The starting design is a nanobody that sits against the C-terminal helix of a bacterial very short patch repair endonuclease, an enzyme that nicks DNA at T:G mismatches.

Target sequence: MADTLTPDKRSWNMSRIRSTNTKPEMIVRKLLHSLGCRFRLHKKDLPGKPDIVLKKYKIVIFVHGCFWHQHKRCKRSNIPKSNMSYWKPKLNRNTKRDNQHKADLKRADWRTIVIWECETKTIEKLEKKLIKSLS

Starting nanobody: QVQLQESGGGLVQPGGSLRLSCAASGFDLNYAFSSWVRQAPGEGREWVSSILWNSGRKYYADSVKGRFTIARDNVKNTLYLLMDSLKSDDTAVYYCARIGVFDGEGSWGQGTQVTVSS

Here is the predicted structure of the unmutated complex.
């Protein structure tokens, strides 16, 4: 059961996963504003503490880091082979928690949109995804 | 209450053209964007096109790009979809939509049927 990661490497991984107001999150907020959307950051009151809330329309947006939230078919979510036994249980619990939050939000009549950090790298594609998801 | 009424559908041969209209009442269209969405028999709803109200910037699904044109008339509070080079795959009920309508049951109008016979 040894933790093979150094303290600095573990801290780096956790910091990347749990940061708020991250660069991807700020990119999404700026783009929503340019699309004419009005939104609030009311994440404390809702399951999963969503990053962005469009209250008038009952829509929440999560801006997920690809590794921590395990973006499927994404190279940024790859787990180093040497650390599989350490990371896989933790990431599986995270995925299960994400699914529970999504289910809770649906029961409260909220629509959930997920934007992955890798999707924020191409503004034109992100803009189209937001419009499609919000429509 | 928001009211959306679609019209302009019909039966057309492959390669033909149609112009769909969507009249909106009961809400202010000068926020964000408006969209066309379609639903083929036995399928979920598919996003087709959107237009931003302020800038007029237009977005299209890959399946219709180059063939369809979205347009708006702010004075008449009306949204249009000009469809050219129609194919059998375009057969569907077409709905106009505003932000937040996508999963709302009972929020959709009756739509307008487009049928492209092969």
């Amino acid at each position: 059961m040894a933790d093979t990661l150094t303290p600095d490497k573990r801290s780096w991984n956790m910091s990347r996963i749990r940061s708020t107001n991250t660069k991807p999150e700020m990119i999404v907020r700026k783009l929503l504003h340019s699309l004419g959307c009005r939104f609030r950051l009311h994440k404390k009151d809702l399951p999963g503490k969503p990053d962005i809330v469009l209250k008038k329309y009952k829509i929440v947006i999560f801006v997920h880091g690809c590794f921590w939230h395990q973006h499927k078919r994404c190279k940024r979510s790859n787990i180093p082979k040497s650390n599989m036994s350490y990371w896989k249980p933790k990431l599986n619990r995270n995925t299960k928690r994400d699914n529970q939050h999504k289910a809770d939000l649906k029961r409260a009549d909220w629509r959930t949109i997920v934007i992955w950090e890798c999707e924020t790298k191409t503004i034109e594609k992100l803009e189209k995804k937001l419009i499609k998801s919000l429509s | 209450q928001v009211q959306l009424q679609e019209s302009g559908g019909g039966l057309v041969q492959p390669g033909g053209s149609l112009r769909l209209s969507c009249a909106a009442s009961g809400f202010d269209l000068n926020y964000a964007f408006s969209s066309w969405v379609r639903q083929a028999p036995g399928e979920g709803r598919e996003w087709v096109s959107s237009i931003l109200w302020n800038s007029g910037r237009k977005y299209y699904a890959d399946s219709v790009k180059g063939r369809f044109t979205i347009a708006r008339d702010n004075v008449k509070n009306t949204l249009y979809l000009l469809m050219d080079s129609l194919k059998s795959d375009d057969t569907a009920v077409y709905y106009c939509a505003r932000i937040g309508v996508f999963d709302g049951e009972g929020s959709w109008g009756q739509g307008t049927q487009v049928t492209v016979s092969s």

Residues are numbered sequentially along each chain, with no antibody numbering scheme. All structures here are computed, and every stated effect on binding is a judgment drawn from the modelled interface, with no measurement behind it.

The binder's Phe33, Leu52, Tyr59 and Ile99 together cover a hydrophobic patch formed by target Leu35, Ile131 and Leu134, while framework Trp47 lies against target Lys128 and Lys132. Polar contacts surround this patch. Target Glu127 forms a salt bridge with binder Arg57 and a hydrogen bond with Tyr59, and target Lys128 pairs with binder Asp62 and the backbone of Tyr60. Binder Ser35 hydrogen-bonds to target Ser135. This design is the first template, meaning the best design so far, from which each mutant is made and against which it is judged.

The first mutant carries Ser50Leu in CDR2, and its predicted binding is greatly reduced. The serine lies just within reach of target Ile131 and Ser135, whereas the leucine mutant cannot be placed on the target with confidence. A likely reason is that this space is too tight for a leucine.

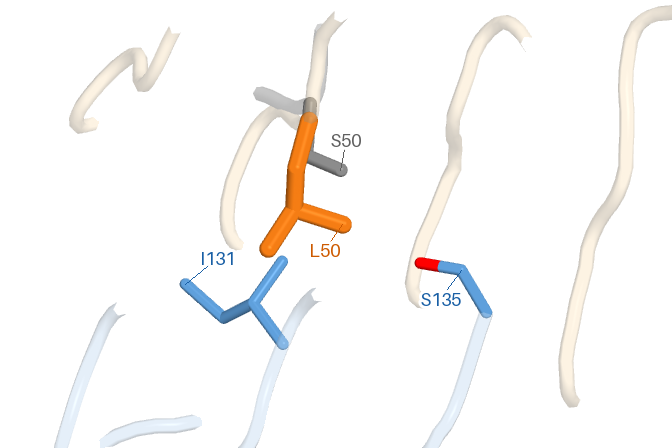
Ser50Leu laid onto the template's pose near target Ile131 and Ser135, with the old side chain gray, the new one orange and target residues blue. Here and below, any dashes link polar atoms that lie close in one sampled model; the text goes by what most predictions agree on, which may be fewer bonds.

Leu52Tyr in CDR2, together with Phe102Tyr and Asp103Glu in CDR3, is predicted to destabilize the complex severely. No reliable pose emerges. Of the replaced residues only Leu52 has steady contacts, with target Leu35 and Ile131, so a bulky phenol crowding that patch is the natural suspect, although the changes are not separated.

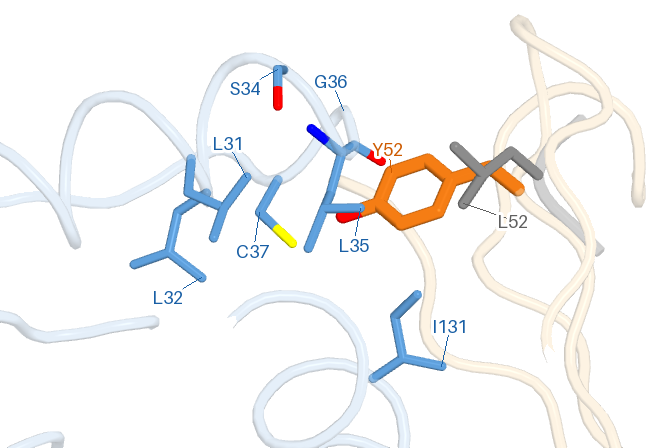
Leu52Tyr laid onto the template's pose, with target residues including Leu35, Cys37 and Ile131.

With Gly100Phe in CDR3, predicted binding is essentially unchanged. Glycine only grazes target Tyr57, and the much larger phenylalanine does no more, while binder Leu52 loses its contact with target Leu35. The added ring finds little to bury itself against, and it is not kept.

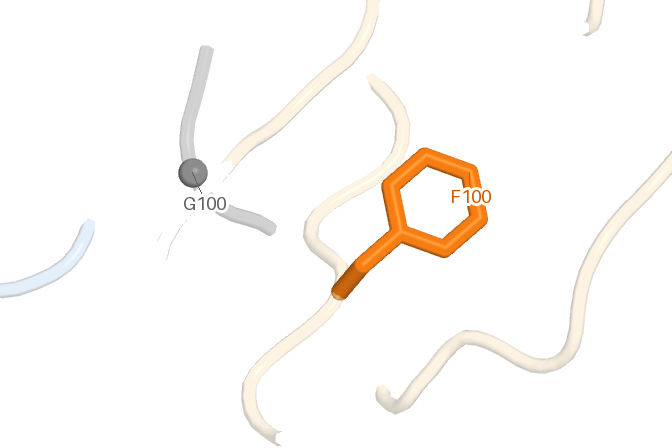
Gly100Phe, with the old binder laid onto the new pose and no target residue near enough to draw.

Combining Ala32Phe in CDR1 with Gly100Arg and Phe102Leu leaves predicted binding about where it was. The pose shifts, and Phe32 rests on target Leu35 and Gly36, where alanine hardly reached Leu35. Leu102 gains a contact with target Asp109. Arg100 meets target Ser135 and makes a main-chain hydrogen bond with Leu134, but also lies against target Arg111. Repulsion between the arginines may offset the new packing, and the template stands.

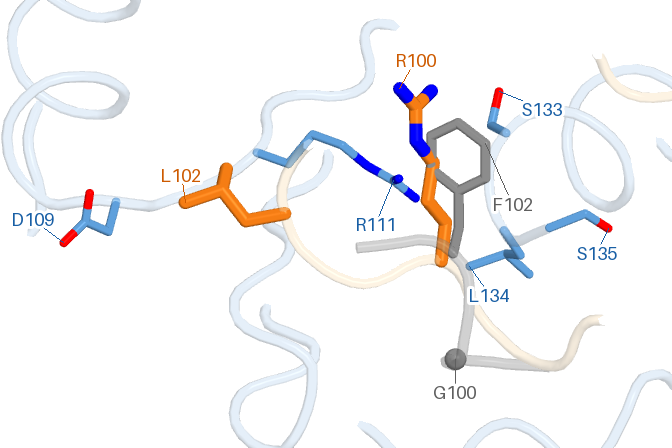
Phe102Leu and Gly100Arg near target Asp109, Arg111, Leu134 and Ser135, with the old binder laid onto the new pose.

Asp103Tyr makes no appreciable difference to predicted binding. Neither side chain holds a steady contact with the target. The binder settles into a different pose in which its Tyr31 packs against and hydrogen-bonds to target Tyr57, but this brings no net advantage, and the change is dropped.

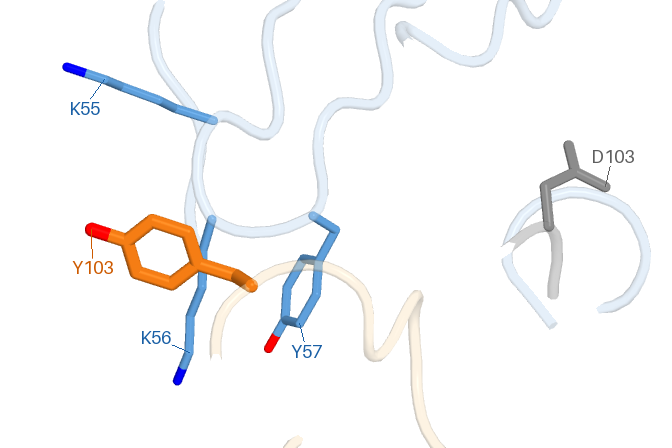
Asp103Tyr near target Lys55, Lys56 and Tyr57, with the old binder laid onto the new pose.

For Ser50His, predicted binding is sharply reduced. The serine's light touch on target Ile131 and Ser135 gives way to a complex with no dependable arrangement. Histidine can form hydrogen bonds yet fares like leucine, which suggests that size matters more than polarity here.

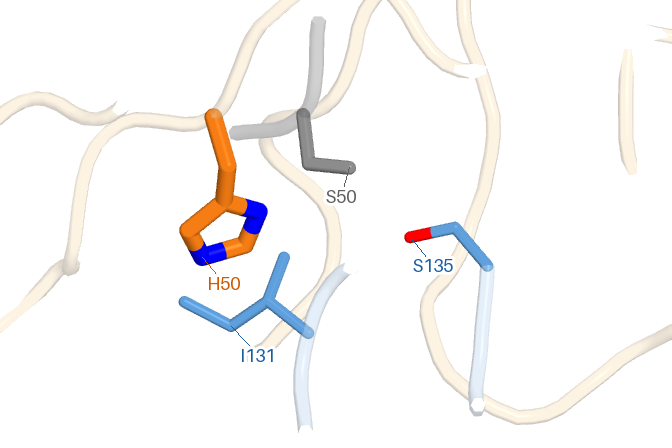
Ser50His beside target Ile131 and Ser135.

The CDR3 changes Gly104Gln, Glu105Thr and Gly106Thr together improve predicted binding. None of the old residues engages the target steadily. Now Gln104 lies against target Leu54, Lys56 and Tyr57 and hydrogen-bonds to the backbone of Arg38, Lys55, Lys56 and Tyr57. Target Tyr57 also bonds with the binder's Thr106 and the backbone of Thr105. A glutamine amide both donates and accepts hydrogen bonds, which suits exposed main chain, though the credit belongs to the changes as a group. This mutant becomes the template.

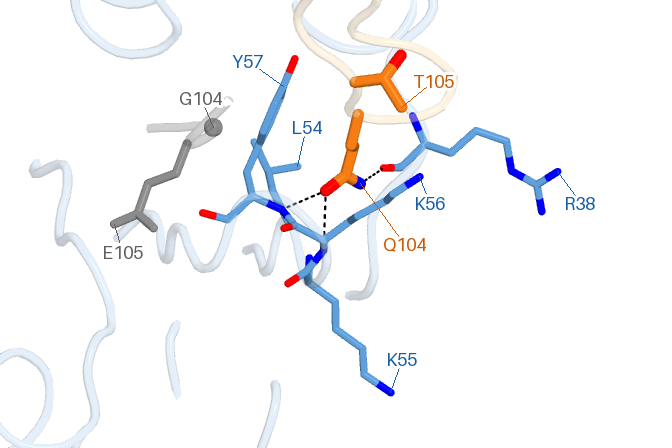
Gly104Gln and Glu105Thr near target Arg38 and Leu54 through Tyr57, with the old binder laid onto the new pose.

On this template, Leu52Val, Ile99Thr and Asp103Glu are predicted to destabilize the complex. Leu52 rests on target Glu127 and Ile131, which the shorter valine scarcely reaches, and Thr99 gives up the isoleucine's faint contacts with target Leu134 and Ser135. The backbone of Glu103 gains a hydrogen bond to target Lys56, but Gln104 loses its bonds to target Lys55 and Tyr57, and Thr105 its bond to Tyr57. Both thinner packing and a loosened CDR3 may contribute.

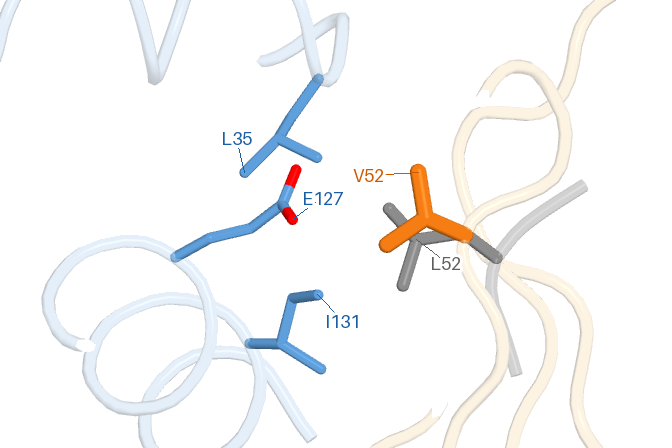
Leu52Val with target Leu35, Glu127 and Ile131.

Gln104Tyr reduces predicted binding. The tyrosine still leans on target Tyr57 but makes none of the glutamine's hydrogen bonds to the target backbone. Binder Thr105 also loses its bond to Tyr57, and a new one from the backbone of Gly100 does not appear to compensate. As a single change, this supports a specific role for the glutamine amide.

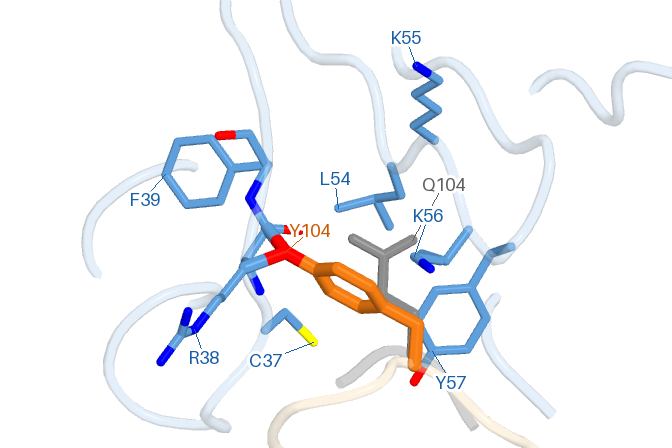
Gln104Tyr among target Cys37 through Phe39 and Leu54 through Tyr57.

When Ala32Gly, Ile99Thr and Thr106Lys are made together, predicted binding is reduced. Binder position 32 stays at the fringe of target Leu35, and in a shifted pose Thr99 moves against target Leu134. Lys106 bonds to the backbone of Leu134, replacing the threonine's bond to target Tyr57. Meanwhile Gln104 loses its packing on target Leu54 and its bonds to Lys55 and Lys56, so the new contacts seem to come at the cost of more useful ones.

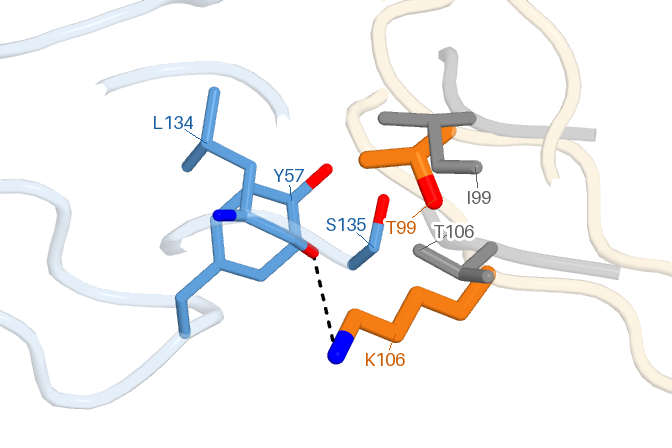
Thr106Lys and Ile99Thr near target Tyr57, Leu134 and Ser135, with the old binder laid onto the new pose.

A mutant bearing Phe33Val, Leu52Tyr and Thr106Trp shows a large drop in predicted binding. Its placement is too uncertain to read contacts from. In the template, Phe33 and Leu52 both cover target Ile131 and Thr106 bonds to target Tyr57, so any of the changes could be responsible. Leu52Tyr has now appeared twice in mutants without a settled pose, which adds to the suspicion against it.

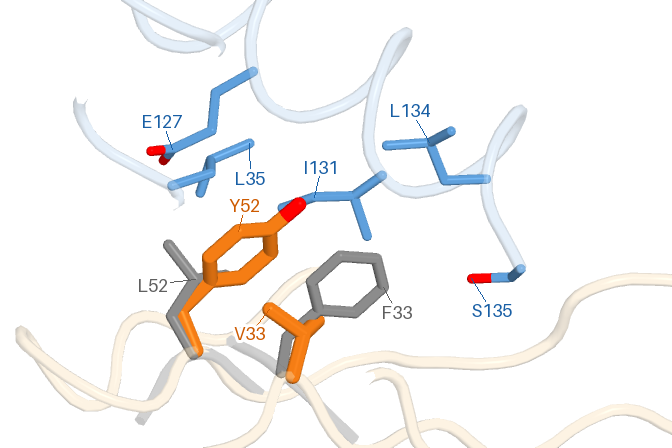
Leu52Tyr and Phe33Val laid onto the template's pose, near target Leu35, Glu127, Ile131 and Leu134.

Tyr59Trp in CDR2, accompanied by Phe102Tyr and Thr105Ile, is predicted to destabilize the complex. Tryptophan keeps contact with target Lys128 and Ile131 and reaches Leu35, but lacks the tyrosine's hydrogen bond to Glu127. Binder Trp47 gains contact with Ile131 as Leu52 loses it. Either ring at position 102 rests on target Arg38, while Ile105 lets go of the target and Gln104 loses its bonds to target Lys55 and Tyr57. The missing hydrogen bonds plausibly outweigh the new packing.

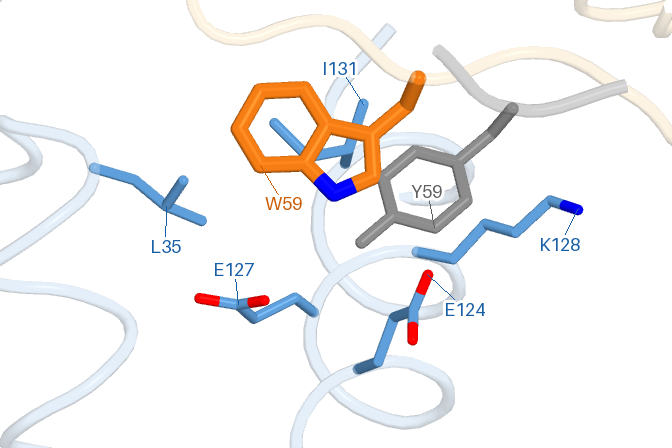
Tyr59Trp with target Leu35, Glu124, Glu127, Lys128 and Ile131.

With Tyr59Leu alone, predicted binding is greatly reduced. Leucine touches the same target residues, Glu127, Lys128 and Ile131, but has no hydroxyl to offer the glutamate. The effect extends to CDR3, where Gln104 loses part of its hold on target Leu54, Lys55 and Tyr57, even as Ile99 and Gly100 pick up contacts with Tyr57. The tyrosine's broad ring and hydroxyl may together help set the angle of the whole binder.

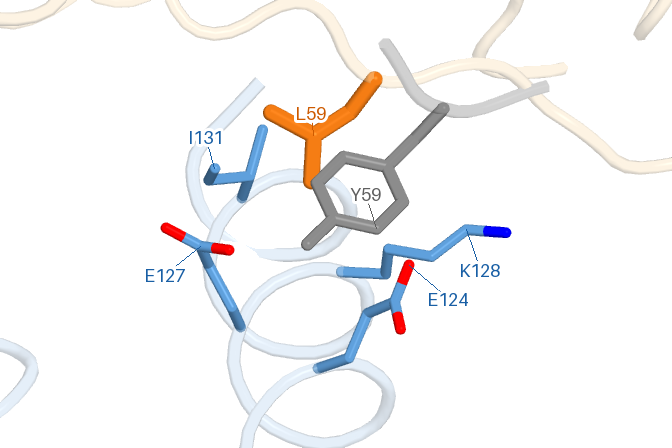
Tyr59Leu with target Glu124, Glu127, Lys128 and Ile131.

Ser50Ile is predicted to destabilize the complex strongly. As with leucine and histidine, the binder finds no trustworthy pose. Even with the added CDR3 contacts in the template, the gap beside target Ile131 and Ser135 apparently cannot take a side chain this large.

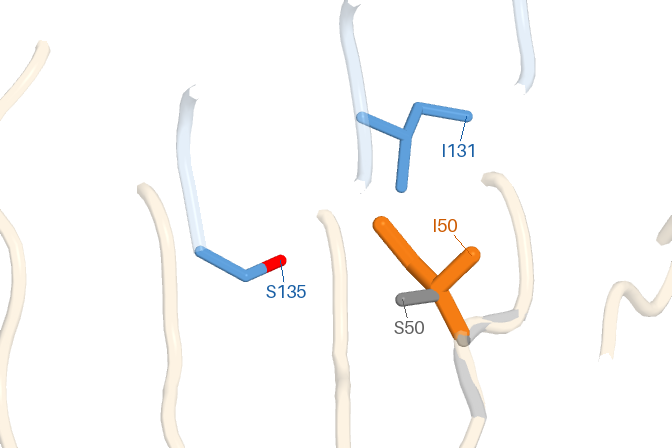
Ser50Ile laid onto the template's pose beside target Ile131 and Ser135.

With Phe102Ala, predicted binding is improved. The phenylalanine lies against target Arg38, whereas alanine merely brushes target Gly36, so the contacts alone do not explain the gain. Possibly the ring hinders the neighbouring loop residues from settling against the target. Ala102 is carried forward in the new template.

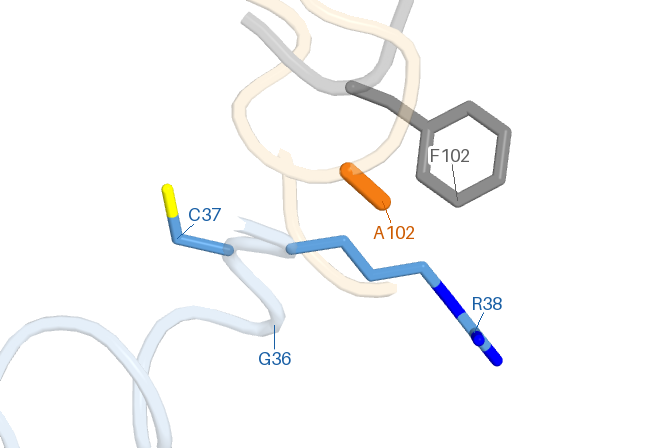
Phe102Ala near target Gly36, Cys37 and Arg38.

Tyr31Met, Tyr59Gln and Val101Met, one change in each CDR, reduce predicted binding. Position 31 has no steady contact before or after. Met101 extends the valine's packing on target Leu35 and Cys37 to Gly36 and Leu134, and binder Leu52 and Ile99 gain contacts too. Gln59 preserves the hydrogen bond to target Glu127 but no longer packs against that residue or Ile131. This loss is the likeliest cause, suggesting that a hydrogen bond alone does not replace the tyrosine.

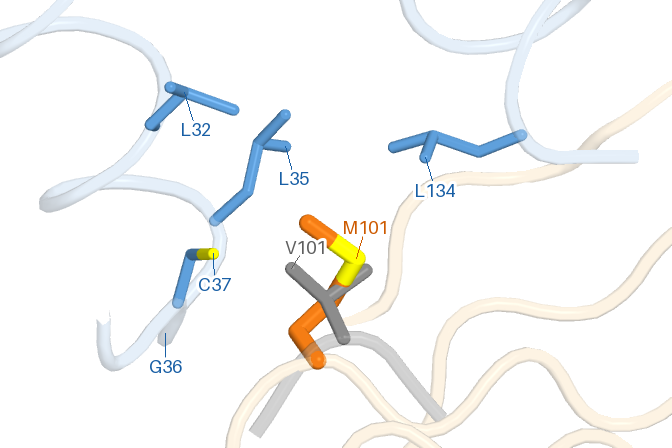
Val101Met among target Leu32, Leu35, Gly36, Cys37 and Leu134.

The combination of Asn54Arg in CDR2 with Gly100Asn and Val101Leu is predicted to stabilize the complex. Leu101 keeps the valine's contacts with target Leu35 and Cys37, reaches Leu134, and forms a main-chain hydrogen bond with target Arg38. Binder Leu52 also gains contact with target Glu127. Binder position 54 remains without a steady partner and position 100 still only skims target Tyr57, so the longer hydrophobic side chain at 101 is the most plausible contributor, though it is not tested alone. All three changes enter the template.

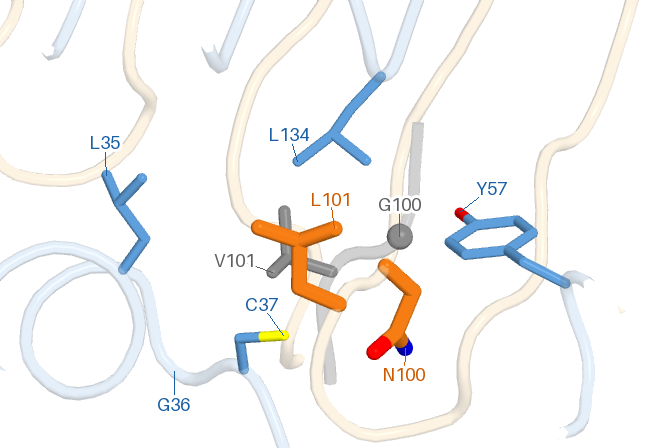
Val101Leu and Gly100Asn with target Leu35, Gly36, Cys37, Tyr57 and Leu134.

After Ser50Thr, Ala102Gly and Asp103Glu, predicted binding is effectively unchanged. Threonine, only a methyl group larger than serine, fits against target Ile131, consistent with a size limit at this position. Gly102 retains the main-chain hydrogen bond that Ala102 now makes with target Gly36, a bond that needs no side chain. Either acid at 103 makes only glancing contact with target Lys56. The template is retained.

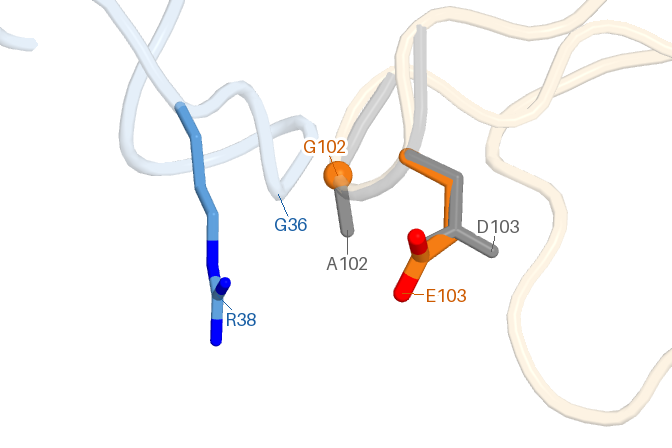
Ala102Gly and Asp103Glu near target Gly36 and Arg38.

The best design overall therefore carries Asn54Arg, Gly100Asn, Val101Leu, Phe102Ala, Gly104Gln, Glu105Thr and Gly106Thr. Its predicted binding is greatly improved over the start, and its interface is modelled with confidence.

Final nanobody: QVQLQESGGGLVQPGGSLRLSCAASGFDLNYAFSSWVRQAPGEGREWVSSILWRSGRKYYADSVKGRFTIARDNVKNTLYLLMDSLKSDDTAVYYCARINLADQTTSWGQGTQVTVSS

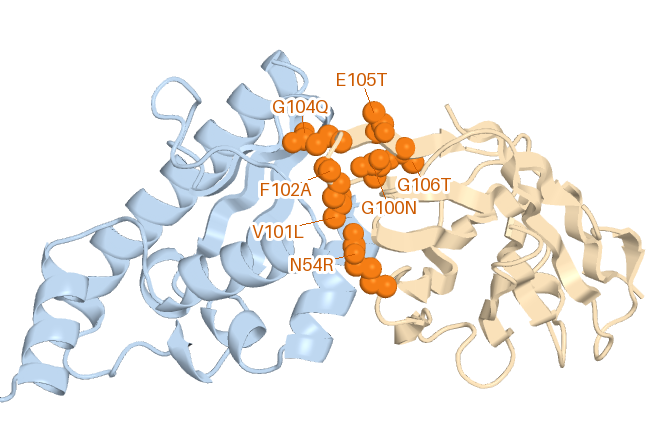
The whole final complex, with the target pale blue, the binder pale orange and side chains that differ from the start as orange spheres.

Against this target, the predictions favor a binder that holds the C-terminal helix while CDR3 engages the neighbouring backbone. On the helix, binder Phe33, Leu52 and Tyr59 cover target Ile131, flanked by Trp47 and by salt bridges from Arg57 and Asp62 to target Glu127 and Lys128, although these flanking residues are never varied. Position 59 does best with tyrosine, which supplies both a packing surface and a hydrogen bond. In CDR3, the favored pattern is leucine at 101 for the patch at target Leu35, Cys37 and Leu134, a small residue at 102, glutamine at 104 for the backbone of target Arg38 and Lys55 through Tyr57, and threonines at 105 and 106 beside target Tyr57.

The predictions disfavor side chains larger than threonine at binder position 50, replacement of Tyr59, and tyrosine in place of Gln104. Mutants that alter Leu52, Ile99 or Thr106 also fare worse, though always with other changes present. Extra bulk at 100 or 103 offers no predicted benefit by itself, and new contacts elsewhere are not expected to repay the loss of the hydrogen bonds around Gln104.